# Side-chain swaps in a minibinder for a DUF86 protein

The target is a DUF86 domain-containing protein from Methanoregulaceae. Its site is mostly helical, with adjoining loops, and mixes nonpolar and charged side chains.

Target sequence: MTDRSPVLYLSEIVASMDKIERYVAGVSYDEFVRQEQLVDAVERNIEKIGEAAAAIPEQIRKDHPEVPWKTIVGLRNKVIHHYFAVDREVIYQIAVKNIPETKAKIEKILRDYSR

Starting minibinder, 66 residues: DEEEADARRELTPEETESVRRGVKEFLEDQGVSPRIIAAVQEILGRPLTKRQARRVVVGIIDALWQ

Computed backbone of the complex, before any changes:
Amino acid sequence: MTDRSPVLYLSEIVASMDKIERYVAGVSYDEFVRQEQLVDAVERNIEKIGEAAAAIPEQIRKDHPEVPWKTIVGLRNKVIHHYFAVDREVIYQIAVKNIPETKAKIEKILRDYSR
Amino acid sequence: DEEEADARRELTPEETESVRRGVKEFLEDQGVSPRIIAAVQEILGRPLTKRQARRVVVGIIDALWQ
């Protein structure tokens, strides 16, 4: 039985989202898809976010439906990323659009639980 | 350029199968109905370019993310 606080997992999610935002800051799509190490680093952080999200108690996830928990958790599967490798634009879209939108929501949740 | 030219070519049968399988598994994991999955599978089974397949996948991710 784990006694880990949801705050720990929420903080891990935000930290990994911060990394993704920093990695792609000022990086165009064309630059992104040509940098295999950068693509791999972003993919790895997406997986980490999904793993941390899966560890958050279901009730907390249900209490915050503004976050697409099921989709985020589903993206932890490295095999799914491999199937989507036909076009690295999917990874880029997640990094530049979906991550910033969701990070703001998770930061708010984290603040609520940290007080 | 070479990336744009590659995006406009049709997927090979192997690439098509890889995309179809990956999308099917993801949609099943997400709890999407078998009817919707079948419709998506039919679209992805057409002779699509890499760009066209990308648009389908991006659209799916964006829709689920909402």

All structures and outcomes here are computed, not measured. Each design is made from the best so far, called the reference, and compared with it. Swaps are always in the binder, and target residues are marked as such.

## The faces of helices 2 and 4

The first design combines Ser18Leu, Ile61Leu and Trp65Gln. Ser18 grazes target Tyr83, Ile61 rests on target Phe84 and Ile94, and Trp65 nestles among target Pro68, Thr71, Ile72, Leu75, Ile94 and Asn98, hydrogen-bonding to Thr102. The predicted effect on binding is highly unfavorable. No reliable pose emerges, so the lost indole ring is only a suspect.

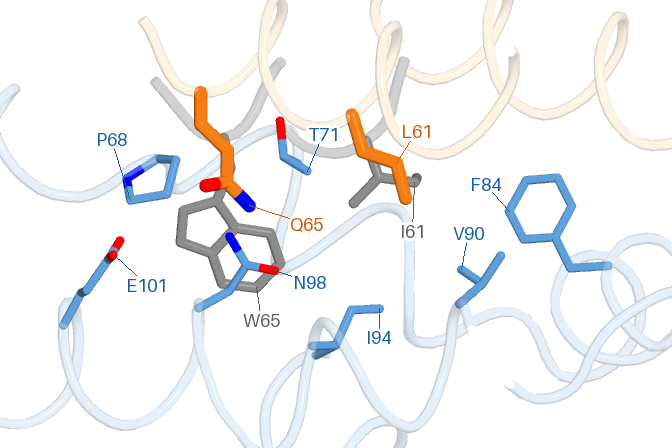
Trp65Gln and Ile61Leu are laid onto the earlier pose near target Pro68, Phe84 and Ile94, with old side chains gray, new ones orange and target residues blue. Dashes in these pictures mark polar contacts in a single prediction; a bond that most other predictions lack is treated as absent in the text.

Next come Val19Arg, Ile61Phe and Leu64Glu. Val19 brushes target Tyr83, Ile61 meets target Phe84 and Ile94, and the Leu64 backbone hydrogen-bonds to target Thr71. Predicted binding is far weaker. The binder cannot be placed confidently, leaving new charge and added bulk as possible causes.

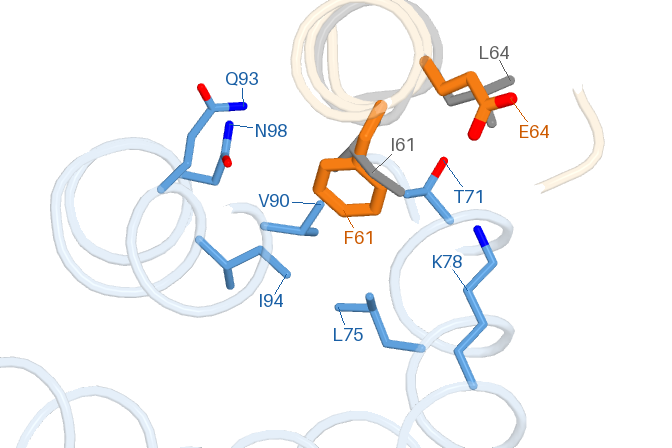
Ile61Phe and Leu64Glu appear with target Thr71, Leu75 and Ile94.

Arg21Leu, Phe26Tyr and Asp62Asn alter a light contact with target Tyr83, a ring lying against target Gly74, Leu75, Ile80 and Phe84, and a salt bridge to target Lys97. Binding drops sharply, per the model. Again there is no trustworthy pose to interpret, and the start remains the reference.

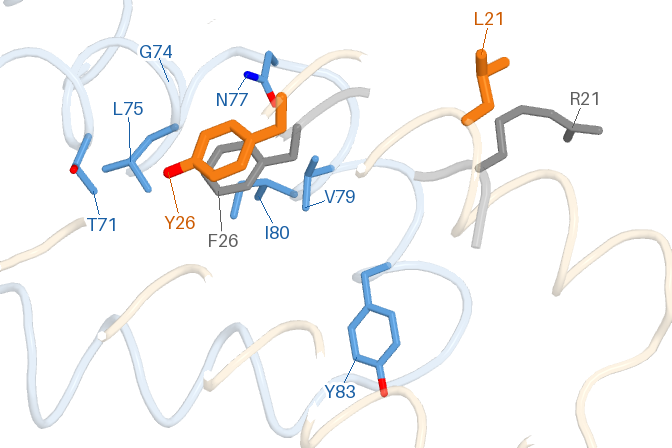
Phe26Tyr and Arg21Leu appear with target Gly74, Leu75 and Tyr83.

## Helix 1 and the start of helix 4

Lys50Arg changes a helix 4 residue that leans on target Val86. It yields a binder expected to grip more firmly, which becomes the reference. Arg50 hydrogen-bonds to the backbone of target Ala85, plausibly helped by its long, donor-rich side chain, although binder Asp1 loses its salt bridge to target Arg34.

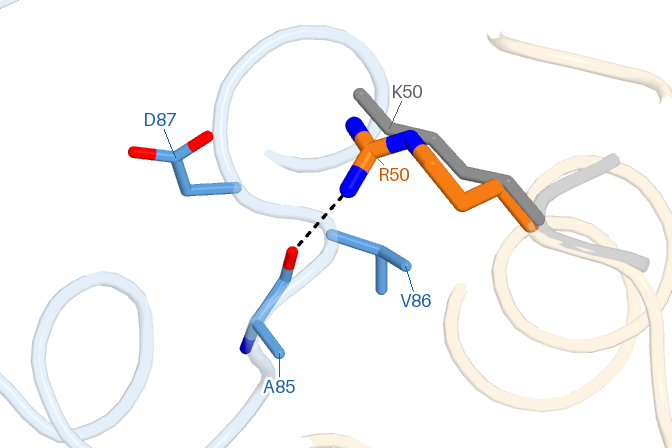
Lys50Arg appears with target Ala85, Val86 and Asp87.

Glu3Val and Arg54Ala arrive with the reversal Arg50Lys. Glu3, in helix 1, pairs with target Arg34 but sits near the like-charged Asp30. Arg50 bonds to target Ala85, while Arg54 bonds to target Tyr29 and lies against Val86 and Glu89. This binder outperforms the reference in the prediction and replaces it. Val3 rests on target Arg34, Lys50 forms a salt bridge with target Glu89, and Ala54 keeps the packing. Relief of charge repulsion may contribute, but no swap is isolated.

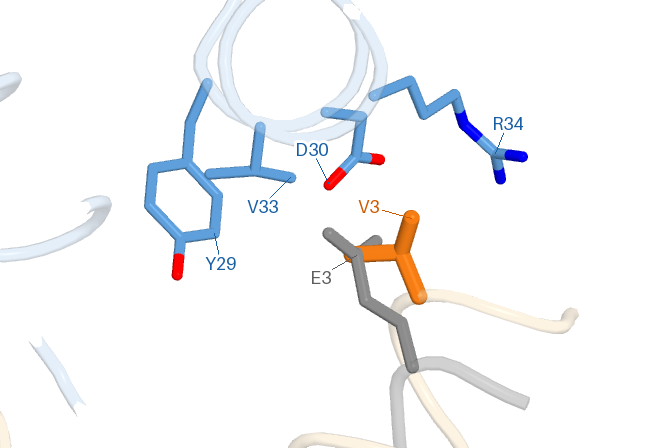
Glu3Val appears with target Asp30, Val33 and Arg34.

## Along the central helices

Gly22Ala, Thr49Ser and Asp62Asn follow. Gly22 skims target Val79, Tyr83 and Phe84, loop residue Thr49 has no lasting partner, and Asp62 bonds to target Lys97 and Asn98. The computed verdict is strongly destabilizing. The pose shifts, Ala22 presses on target Val79, and Asn62 retains only faint contacts. Crowding or the lost charge could be responsible.

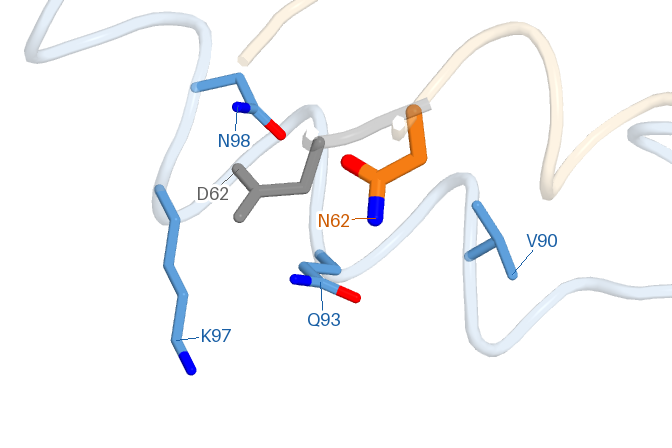
Asp62Asn appears with target Gln93, Lys97 and Asn98.

Val57Leu enlarges a helix 4 side chain seated on target Val86 and Val90. The prediction is highly unfavorable. Leu57 meets target Tyr83 instead, and the binder shifts, parting its Phe26 from target Leu75. Both side chains are nonpolar, so shape is the likely problem.

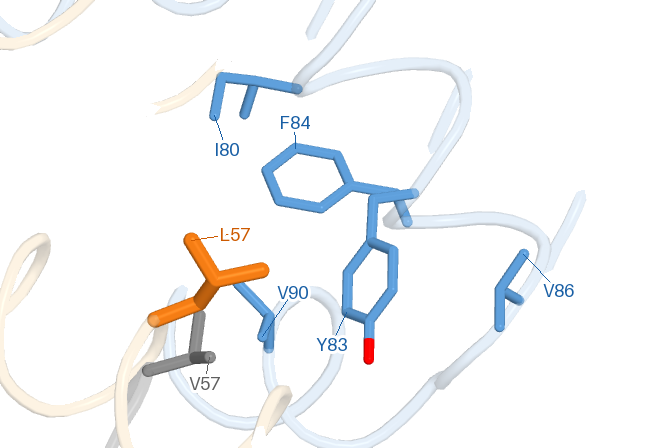
Val57Leu appears with target Tyr83, Val86 and Val90.

Gln30His alters the end of helix 2, where glutamine lies against target Lys70 and Thr71, hydrogen-bonding to their backbones and the threonine side chain. Modelled binding is weaker. His30 keeps the bonds to target Thr71 but loses that to Lys70, perhaps because a rigid ring cannot match the reach of a flexible amide.

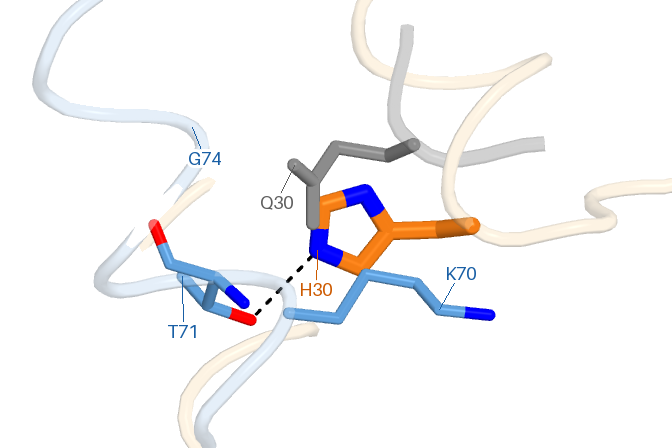
Gln30His appears with target Lys70, Thr71 and Gly74.

Asp1Ser, Gln41Met and Val58Ile come together. Asp1 pairs with target Arg34 in this reference, Gln41 in helix 3 has no steady partner, and Val58 touches target Val90 and Gln93. Binding rises, per the model, and all three swaps carry forward. Ser1 and Met41 make no lasting contact, whereas Ile58 also reaches target Glu89, and binder Lys50 gains a bond to the target Ala85 backbone. Fuller packing is a plausible reason, though the credit belongs to the set.

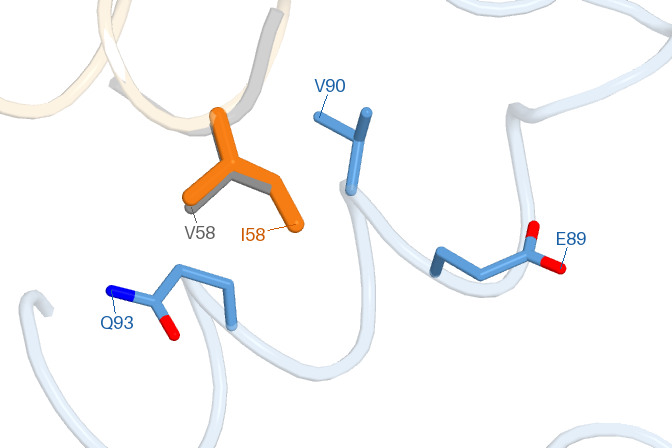
Val58Ile appears with target Glu89, Val90 and Gln93.

## Helix 2 and the end of helix 4

Asp29Ser, Asp62Asn and Trp65Gln affect a glancing contact with target Lys70 and Gly74, the bonds to target Lys97 and Asn98, and the broad tryptophan patch. The resulting binder is expected to grip far less firmly. Both new amides hydrogen-bond to target Asn98, but the Lys97 salt bridge and the ring's packing against target Thr71, Ile72, Leu75 and Ile94 disappear. Polar bonds apparently cannot make up the difference.

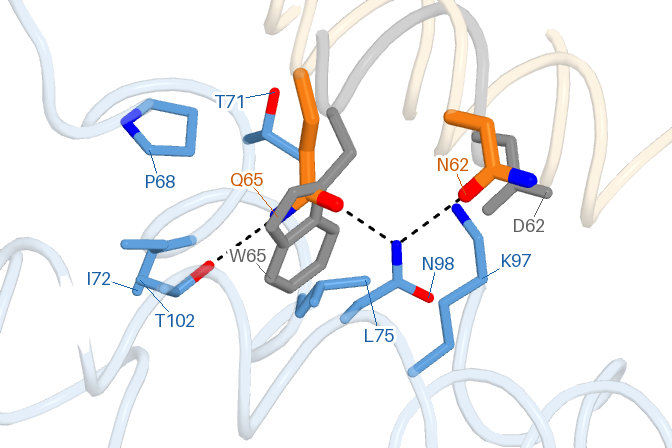
Trp65Gln and Asp62Asn appear with target Pro68, Leu75, Lys97 and Asn98.

Another design carries Glu15His, Phe26Ile and Asp62Gly. Glu15 rests on target Ala85, Phe26 covers target Gly74, Leu75 and Val79, and Asp62 holds target Lys97 and Asn98. In the model it falls far short of the reference. His15 keeps its partner, Ile26 moves to target Lys78 and Phe84, and Gly62 loses touch. The missing ring and carboxylate may both matter, and glycine tends to loosen helices.

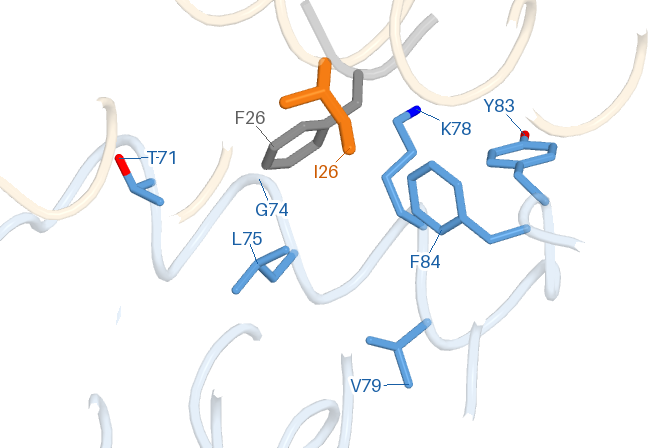
Phe26Ile appears with target Leu75, Lys78, Val79 and Phe84.

Gln30Asn, Gly31Arg and Leu64His surround target Lys70 and Thr71: Gln30 bonds to both, loop residue Gly31 grazes the lysine, and Leu64 engages the threonine. The computed verdict is strongly destabilizing. In a shifted pose, the shorter Asn30 misses the backbone of target Lys70, Arg31 brings positive charge near that lysine, and His64 keeps its backbone bond without the packing. Any of these could contribute.

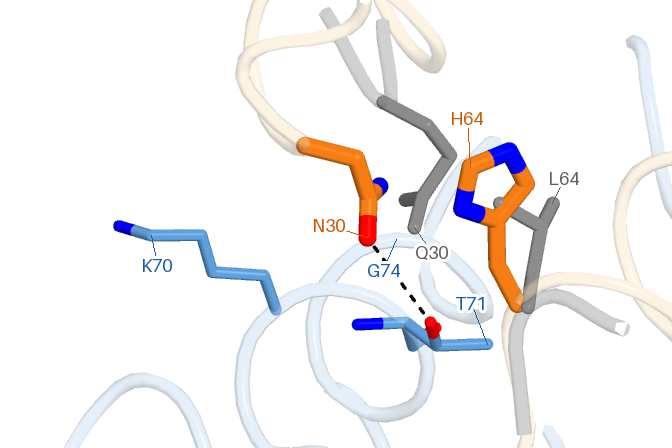
Gln30Asn and Leu64His appear with target Lys70, Thr71 and Gly74.

## Around target His82 and Tyr83

Ser18Asp, Glu25Ser and Phe26Tyr all lie in helix 2. Ser18 and Glu25 hydrogen-bond to target His82, at its backbone and side chain respectively, while Phe26 covers target Gly74, Leu75 and Val79. The prediction is unfavorable. The His82 bonds vanish, and Tyr26 keeps the packing while bonding to the target Thr71 backbone. Binder Gln30 loses its bond to that threonine's side chain, so the added hydroxyl may disturb its neighbors.

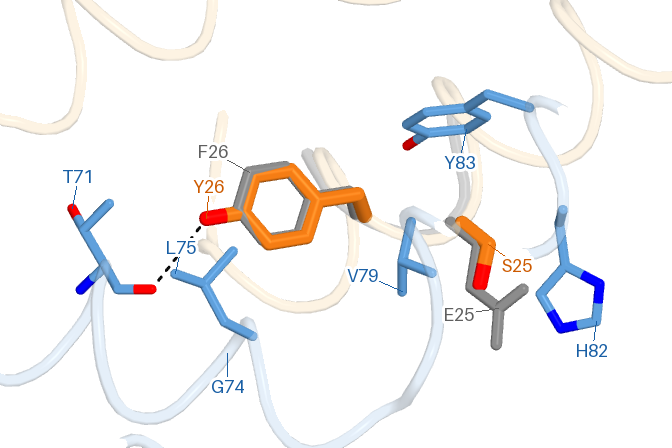
Phe26Tyr and Glu25Ser appear with target Thr71, Leu75 and His82.

Val19Leu, Gly22Ser and Asp29Glu enlarge residues that only skim the target, the first two near its His82 and Tyr83, the last near its Lys70 and Gly74. Predicted binding is far weaker. Leu19 meets target Tyr83 and Ser22 meets target Val79, but binder Val3, Glu15 and Phe26 lose packing. Extra bulk may keep the helix from seating closely.

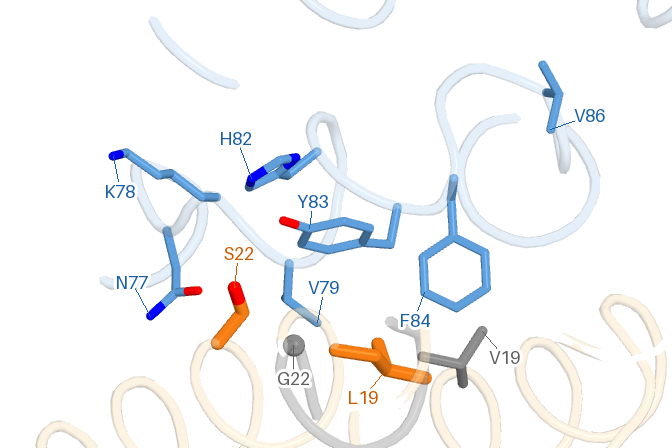
Gly22Ser and Val19Leu appear with target Val79, His82 and Tyr83.

Val19Thr, Gln30Thr and Asp62Tyr change a light contact around target Tyr83, the bonds to target Lys70 and Thr71, and those to target Lys97 and Asn98. Binding drops steeply, per the model. The pose moves and Thr19 bonds to target Tyr83, while Thr30 merely touches target Lys70 and Tyr62 lies on target Val90 and Gln93. The lost polar links probably outweigh these contacts.

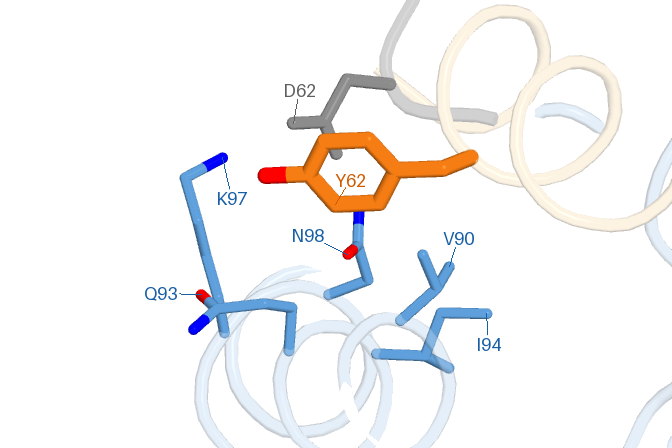
Asp62Tyr appears with target Val90, Gln93 and Lys97.

Glu25Ser alone replaces a hydrogen-bond partner of target His82. The binder is predicted to perform like the reference, which stays. Ser25 makes no steady contact, but binder Val19 gains contacts with target Tyr83 and Ala85, and Val23 with target Phe84. The bond seems dispensable or compensated, suggesting that the earlier decline with Ser18Asp and Phe26Tyr involved one or both of those swaps.

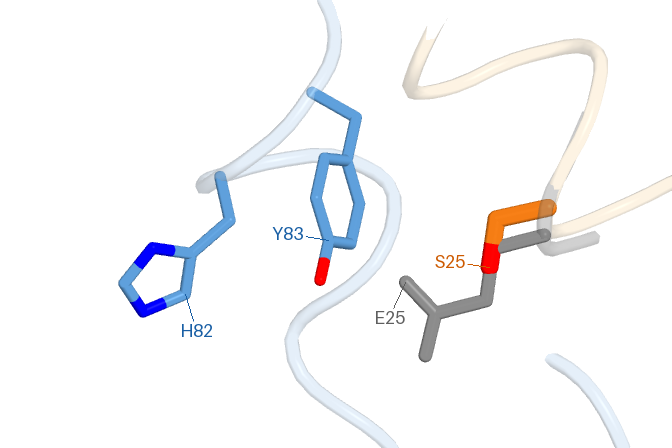
Glu25Ser appears with target His82 and Tyr83.

## The whole interface

The best design carries Asp1Ser, Glu3Val, Gln41Met, Arg54Ala and Val58Ile. It is predicted to bind far better than the start, with a confidently modelled interface.

Final sequence: SEVEADARRELTPEETESVRRGVKEFLEDQGVSPRIIAAVMEILGRPLTKRQAARVVIGIIDALWQ

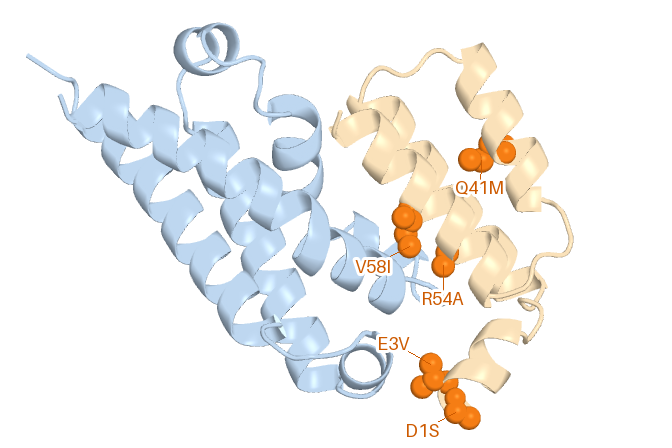
The final complex shows the target in pale blue, the binder in pale orange and side chains that differ from the start as orange spheres.

The predictions favor a nonpolar center: binder Phe26 against target Leu75 and Val79, Trp65 spanning target Pro68, Ile72 and Ile94, and branched Val57, Ile58 and Ile61 along target Val90 and Ile94. Around it they favor polar groups with suitable reach and charge, namely Gln30 for target Lys70 and Thr71, acidic Asp62 for target Lys97, and a basic residue at 50 near target Ala85 and Glu89. Uncharged Val3 and small Ala54 fit in combination, and position 25 tolerates serine.

The clearest swaps to avoid, each modelled alone, are leucine at 57 and histidine at 30. Grouped swaps also argue, less specifically, against enlarging binder positions 19 and 22, placing positive charge beside target Lys70, or giving up binder Phe26, Asp62 or Trp65.